A binder for the DUF7793 domain-containing protein from Aureispira faces a mixed chemical problem: the site combines hydrophobic helical surfaces, a strand edge, and polar groups that give up water when covered. All structures and binding outcomes described here were computed, and none was measured experimentally.

Target sequence: MEYRTQALIITLRPDDIIEIKTDPNWDKPDTLEIAMENAAAMKKAIDGKKRALLSYNPHTHMSKEVLKYYSDVNPTLGAVATAMILTSFGSKVVGNLFLKTQKKDYPIKIFTAKERDQAVAWLLDQIKKSAD

Starting minibinder, 94 residues: NIEKFSPLEYLIFVQLGGDFSNNMLRVFFRIMRELDALFEKLEKEMEAESSPKIKKELVEDFKKKVLALFKELFKELEEVKELEEATGVSGDNN

Predicted complex (target, then binder):
């Protein structure tokens, strides 16, 4: 099932993984109104179920106000885990190292594009753990 | 102001709470540019190296340098935050 905002393409897979991609035609900044639309669509796709996010290398323009909004709303969306696909080995190393410095309960892990199958496997494991 | 964030910058910013003043944001982007330089250096060194043992050492050295930059980031962000709190900035003219 697909959910679209002005900026995002959100695909709910049969295995409860939600794929999130920036619409390739979207080249505008995220306003607060756009960010609220995006959050609502993600929350609708999660639907309070044991579902996980697979986020592909998003690039976006936004103000720090919009970034603050995402920081506040993301924990409320109800996803059980997030895997981020980044394009470089260095970004993966830095991202995962940074996450280790943070004492957060929400599972986030960084993978390269070559590691997509590993990311999917990790997310499915997170969904299984959350159901138990 | 509107900024363009890489996915990594977005992740770090959001994990830190997303509550940055403009001066804190300047520190953040300066550290991110230093991280980018370390990325580029590592990529060149890894591409030029054929020994798996030496490649592993390059990655471990890179991790140490990245951790040092994170410590600098956290320290400088806290220093800016403390300075701004000490000046009592809550409006345009105090």
């Amino acid at each position: 099932m697909e959910y679209r905002t002005q900026a995002l393409i959100i695909t709910l897979r049969p295995d409860d993984i939600i794929e999130i991609k920036t619409d390739p035609n979207w080249d505008k900044p995220d306003t607060l109104e756009i960010a609220m639309e995006n959050a609502a669509a993600m929350k609708k796709a999660i639907d309070g179920k044991k579902r996980a996010l697979l986020s592909y290398n998003p690039h976006t323009h936004m103000s720090k106000e919009v970034l603050k909004y995402y920081s506040d709303v993301n924990p409320t969306l109800g996803a059980v885990a997030t895997a981020m696909i980044l394009t470089s080995f260095g970004s993966k190393v830095v991202g995962n190292l940074f996450l280790k410095t943070q004492k957060k309960d929400y599972p986030i892990k960084i993978f390269t594009a070559k590691e997509r199958d590993q990311a999917v496997a990790w997310l499915l494991d997170q969904i299984k753990k959350s159901a138990d | 102001n509107i900024e363009k964030f890489s996915p990594l910058e977005y992740l770090i910013f959001v994990q830190l709470g997303g509550d940055f003043s403009n001066n804190m944001l300047r520190v953040f982007f300066r550290i991110m540019r230093e991280l980018d330089a370390l990325f580029e250096k590592l990529e060149k060194e890894m591409e030029a190296e054929s020994s798996p043992k030496i490649k592993k050492e390059l990655v471990e050295d890179f991790k140490k340098k990245v951790l040092a930059l994170f410590k600098e980031l956290f320290k400088e962000l806290e220093e800016v935050k403390e300075l701004e709190e000490a000046t009592g900035v809550s409006g345009d003219n105090n």

Each variant was built from and compared with the template, the best design up to that point. Edited residues always belong to the binder.

## Variant 1: positions 18 and 74

Gly18 to Asn with Phe74 to Tyr amounted to a large loss for predicted binding. Loop residue Gly18 had grazed target Lys64, Lys68 and Ser71, while Phe74 in helix 3 had rested on target Phe98 and Thr101. The variant could not be placed reliably, so its contacts offered no explanation.

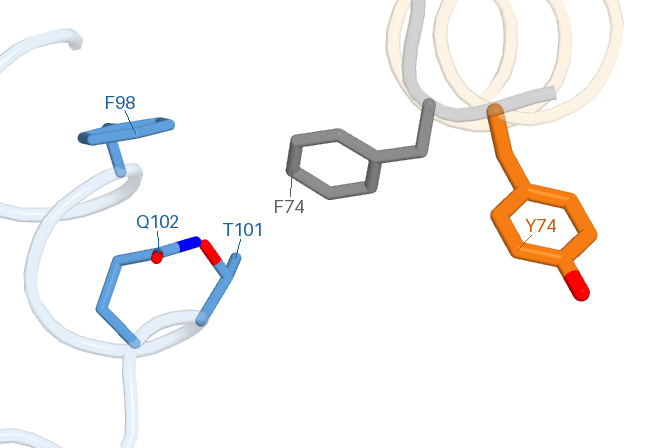
Phe74 to Tyr overlaid on the template pose, with the old side chain gray, the new one orange, and target Phe98, Thr101 and Gln102 blue. Here and below, any dashes link polar atoms that lie close in one sampled model; the description keeps to bonds found in a majority of the models.

## Variant 2: positions 35 and 39

The modeled complex suggested that Leu35 to Ile with Phe39 to Ile greatly tightened binding. In helix 2, Ile35 packed against target Val94, which leucine had only brushed. Ile39 kept target Gly90 and Val94 but released Ser91.

Nearby, binder Leu42 reached target Phe89, and binder Glu43 formed hydrogen bonds to target Ser88 and the Gly90 backbone. The compact isoleucines may have let the helix seat better. This variant became the template.

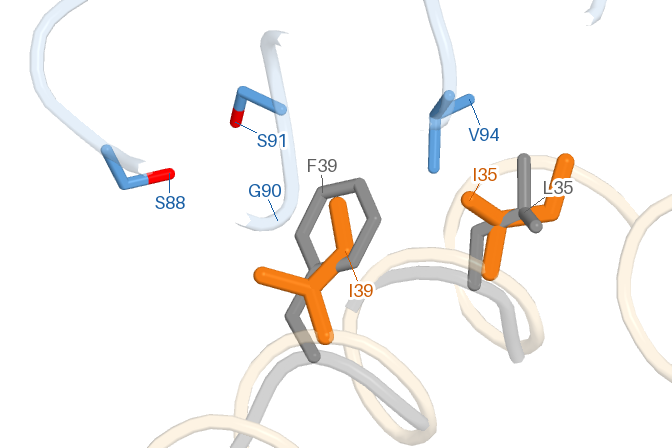
Phe39 to Ile and Leu35 to Ile beside target Ser88, Gly90, Ser91 and Val94.

## Variant 3: positions 66 and 92

With Val66 to Ile and Asp92 to Glu applied, predicted binding was roughly maintained. Ile66 in helix 3 still covered target Val94 and Leu97, and Glu92 in the tail preserved the salt bridge to target Lys64. Each edit added a carbon without changing chemical character. Neither was carried forward.

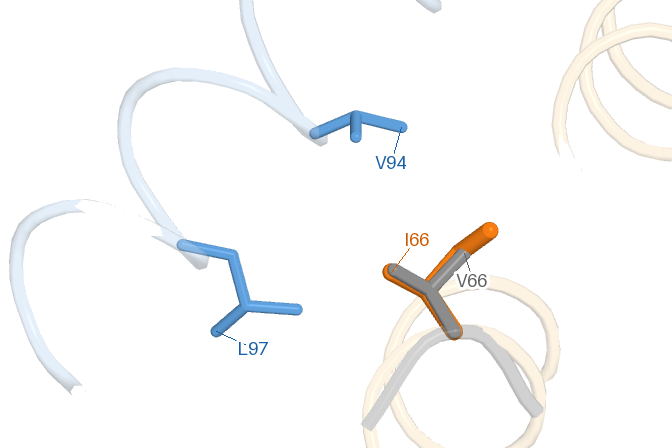
Val66 to Ile beside target Val94 and Leu97.

## Variant 4: positions 12 and 17

Comparing Ile12 to Gln plus Gly17 to His with the template gave the template a large predicted advantage. Ile12 in helix 1 had packed against target Phe98, and the Gly17 backbone had hydrogen-bonded to target Ser71. No dependable pose emerged. Glutamine may have been too polar for the aromatic surface, or histidine may have strained the loop.

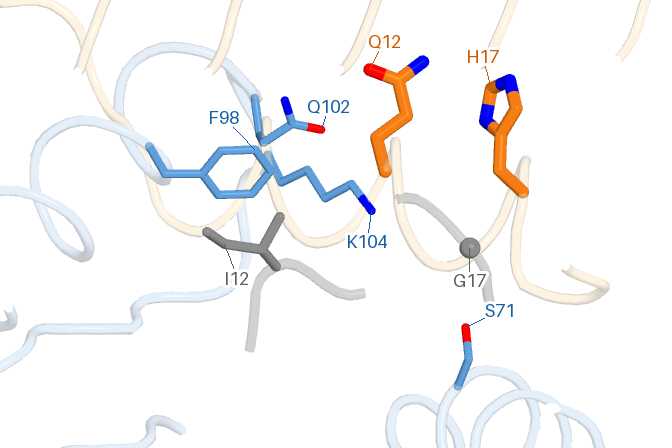
Ile12 to Gln and Gly17 to His overlaid on the template pose, near target Ser71, Phe98, Gln102 and Lys104.

## Variant 5: positions 11 and 39

Leu11 to Gly with Ile39 to Lys was a heavy loss for modeled binding. Leu11 in helix 1 had nestled against target Met84 and Ile110, whereas glycine scarcely reached Met84. Lys39 left target Gly90 and Val94 for Phe89, and the binder shifted. Both edits removed hydrophobic packing, so either could have been responsible.

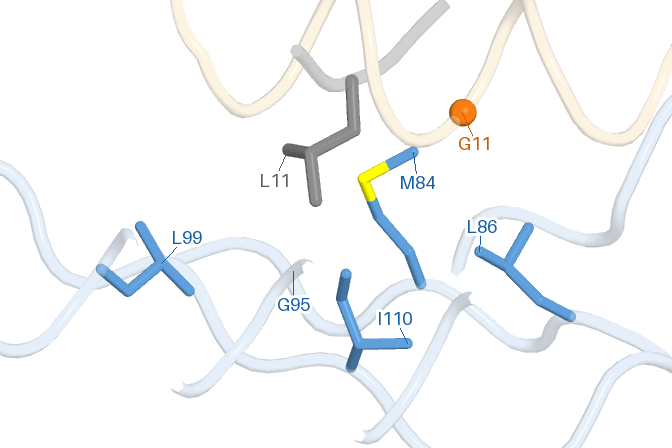
Leu11 to Gly among target Met84, Leu86, Gly95, Leu99 and Ile110.

## Variant 6: positions 22 and 59

The model indicated that Asn22 to Glu with Val59 to Tyr left binding about the same. Glu22 in helix 2 turned a marginal contact with target Lys64 into a salt bridge. Tyr59 in helix 3 kept target Phe89 and added Val93. Losses elsewhere, including binder Leu67 against target Leu97, may have offset these gains. The template stood.

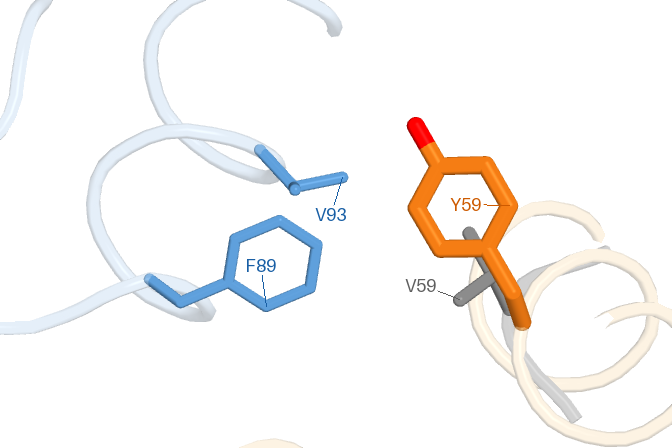
Val59 to Tyr beside target Phe89 and Val93.

## Variant 7: positions 11 and 16

With Leu11 to Phe and Leu16 to Met in place, binding was expected to hold steady. Phe11 retained leucine's partners and added target Gly95, Leu99 and Ile108, while Met16 stayed on target Phe98. However, binder Tyr10 lost its contacts with target Tyr70 and Asn74, suggesting a trade within helix 1. Neither edit was kept.

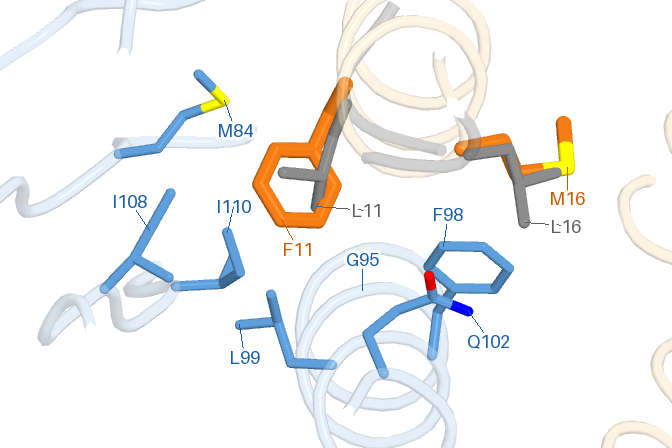
Leu11 to Phe and Leu16 to Met among target Met84, Gly95, Phe98, Leu99, Gln102, Ile108 and Ile110.

## Variant 8: positions 20 and 62

Against Phe20 to Tyr plus Phe62 to Arg, the template had the advantage in predicted binding. Tyr20 preserved the loop's backbone hydrogen bond to target Lys64. Phe62 in helix 3 had covered target Val93 and Val94, but arginine found no lasting partner. A charge facing these valines was the likelier cause.

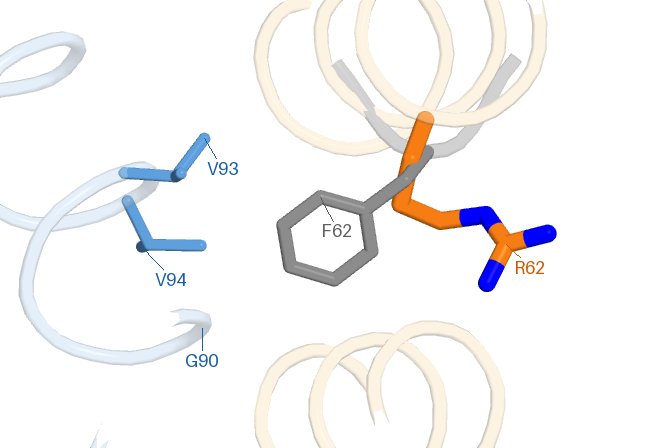
Phe62 to Arg beside target Gly90, Val93 and Val94.

## Variant 9: positions 10 and 16

Tyr10 to Phe with Leu16 to Met made little difference to computed binding. Lacking the hydroxyl, Phe10 lost the hydrogen bond to target Asn74, but it kept target Leu67 and Tyr70 and exchanged Thr60 for Met62. Met16 again stayed on target Phe98. The hydrogen bond appeared dispensable, and the template was retained.

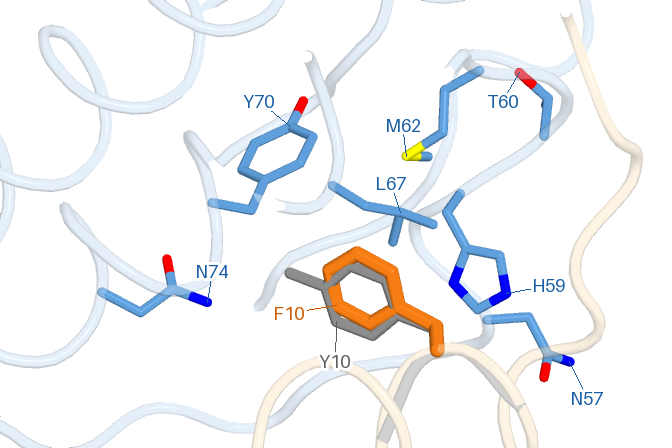
Tyr10 to Phe among target Asn57, His59, Thr60, Met62, Leu67, Tyr70 and Asn74.

## Variant 10: positions 8 and 92

Modeling suggested that Leu8 to Asn with Asp92 to Trp loosened binding severely. Leu8 in helix 1 had lain against target Ser91 and Val94, and Asp92 had paired with target Lys64. The new pose was too uncertain to interpret, although losing either a hydrophobic contact or a complementary charge could plausibly hurt.

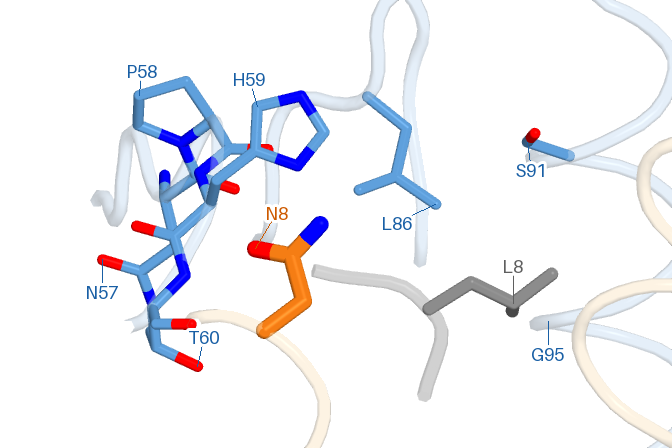
Leu8 to Asn overlaid on the template pose, near target Asn57, Pro58, His59, Thr60, Leu86, Ser91 and Gly95.

## Variant 11: positions 3 and 21

With Glu3 to Asp and Ser21 to Gln applied, predicted binding was sharply reduced. Glu3 in the binder's strand had paired backbone to backbone with target Met62, while loop residue Ser21 had skimmed target Lys64. Aspartate generally suits strands poorly, but without a trustworthy pose this explanation remained conjecture.

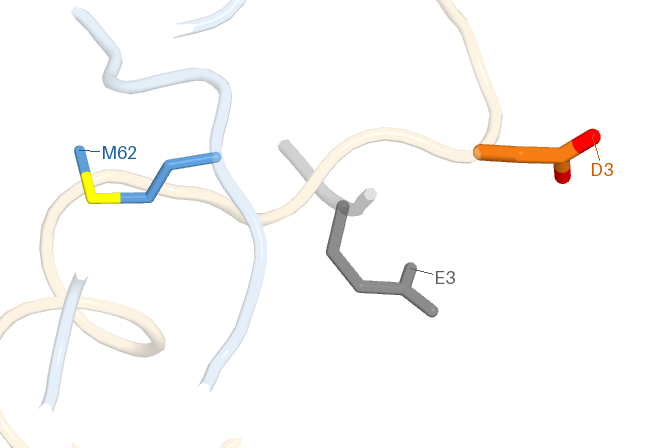
Glu3 to Asp overlaid on the template pose, beside target Met62.

## Variant 12: positions 2 and 22

Set against the template, Ile2 to Val plus Asn22 to Tyr fell far behind in modeled binding. Ile2, just before the strand, had packed against target Pro29, His61 and Met62, whereas valine merely grazed Ser63. Tyr22 settled on target Lys64, which binder Leu25 released. Lost packing near the amino terminus probably contributed, though neither edit was tested alone.

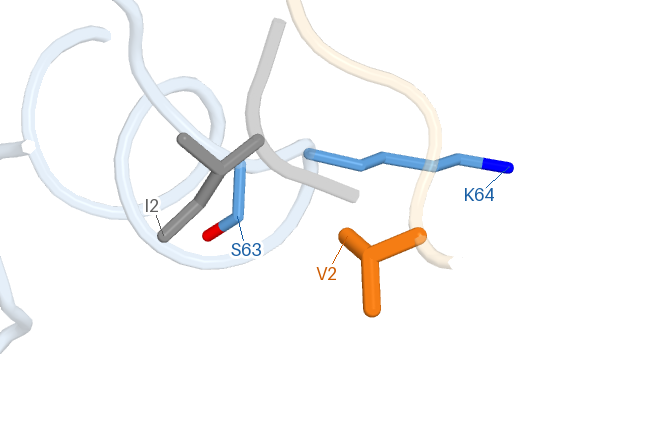
Ile2 to Val near target Ser63 and Lys64, with the template overlaid on the new pose.

## Variant 13: positions 5 and 70

Phe5 to Tyr with Phe70 to Ile was a loss for predicted binding. Tyr5 kept target Leu67 and added Met62, but the strand's backbone hydrogen bonding to target Thr60 disappeared. In helix 3, the smaller Ile70 held target Leu97 and Phe98 but no longer reached Val94. Either change could explain the decline.

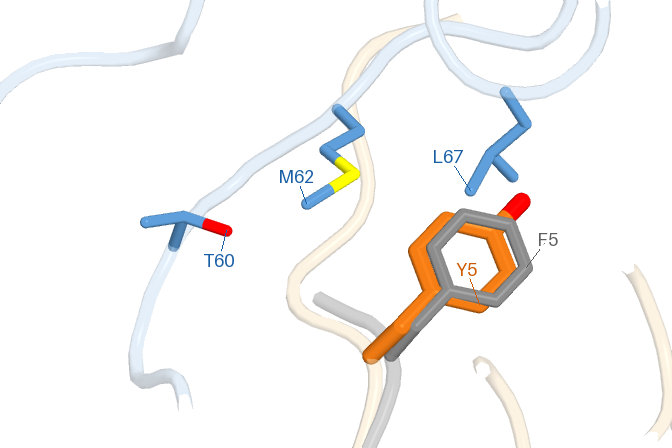
Phe5 to Tyr beside target Thr60, Met62 and Leu67.

## Variant 14: positions 13 and 43

The computed complex suggested that Phe13 to Ala with Glu43 to Asp tightened binding. Ala13 in helix 1 released target Lys64 but kept target Leu67, which binder Phe20 now also reached. Asp43 preserved the hydrogen bonds to target Ser88 and Gly90, and binder Met46 gained target Phe89. The shorter side chains perhaps let their neighbors approach. This variant became the template.

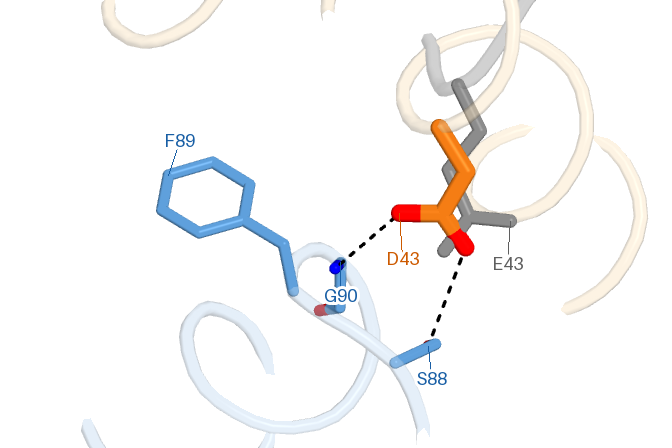
Glu43 to Asp beside target Ser88, Phe89 and Gly90.

## Variant 15: positions 5 and 62

With Phe5 to Gly and Phe62 to Leu introduced, binding was predicted to weaken. Gly5 maintained backbone pairing with target Thr60 but lost the packing on target Met62 and Leu67. Leu62 kept target Val93 while giving up Gly90 and Val94. One or both rings had apparently supplied useful coverage.

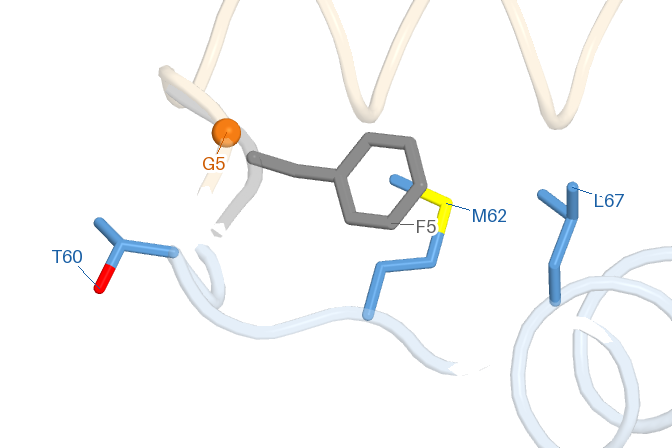
Phe5 to Gly beside target Thr60, Met62 and Leu67.

## Variant 16: positions 13 and 43

Ala13 to Trp plus Asp43 to Gln trailed the template in predicted binding. Tryptophan, despite its bulk, contacted only target Leu67, as alanine had. Gln43 lost the hydrogen bonds to target Ser88 and Gly90. Since both glutamate and aspartate had made them, the missing carboxylate seemed a likelier cause than side-chain length, although tryptophan may have contributed.

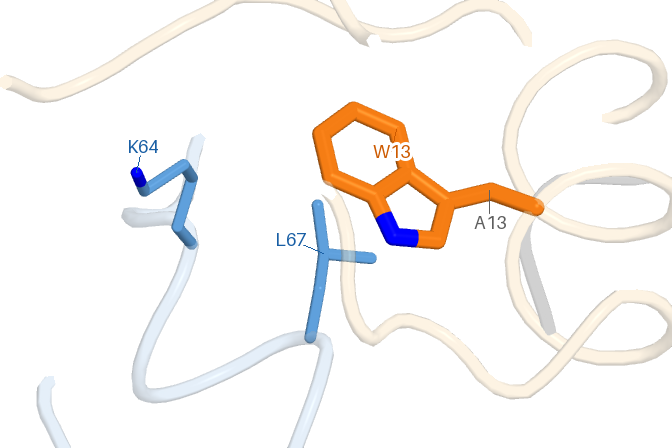
Ala13 to Trp beside target Lys64 and Leu67.

## What the predictions favored

The best design was variant 14, which carried Phe13 to Ala, Leu35 to Ile, Phe39 to Ile and Glu43 to Asp. Its interface was modeled with confidence, and its predicted binding was far better than that of the start.

Final sequence: NIEKFSPLEYLIAVQLGGDFSNNMLRVFFRIMREIDALIEKLDKEMEAESSPKIKKELVEDFKKKVLALFKELFKELEEVKELEEATGVSGDNN

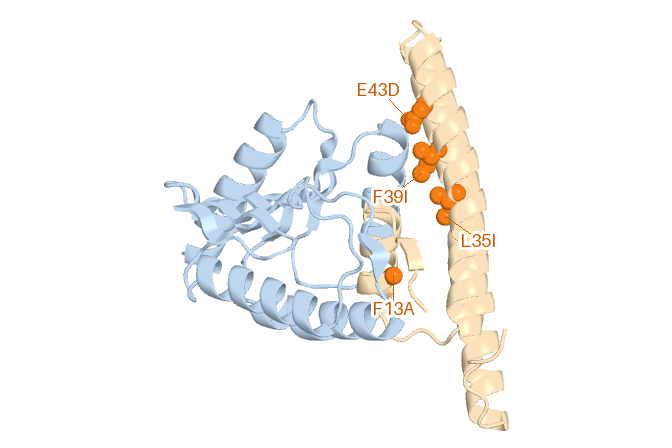
The final complex, with the target pale blue, the binder pale orange, and side chains that differ from the start as orange spheres.

The predictions favored hydrophobic coverage of the target helix bearing Val93, Val94, Leu97 and Phe98. The binder supplied this through aliphatic Leu8, Ile12, Ile35 and Ile39 and aromatic Phe62, Phe70 and Phe74. Binder position 11 suited leucine or phenylalanine against target Met84 and Ile110, position 10 accepted either ring tried, and alanine sufficed at 13.

They also favored backbone pairing with target Thr60 and Met62, flanked by binder Ile2 and Phe5, and a carboxylate at binder position 43 facing target Ser88 and Gly90. Extra contacts alone did not ensure a predicted gain.

Because edits came in pairs, the cautions for individual binder positions remain inferences. The predictions disfavored polar or charged replacements at 8, 12, 39 and 62, smaller side chains at 2, 5, 11, 62 and 70, aspartate at 3, and replacement of the loop glycines at 17 and 18.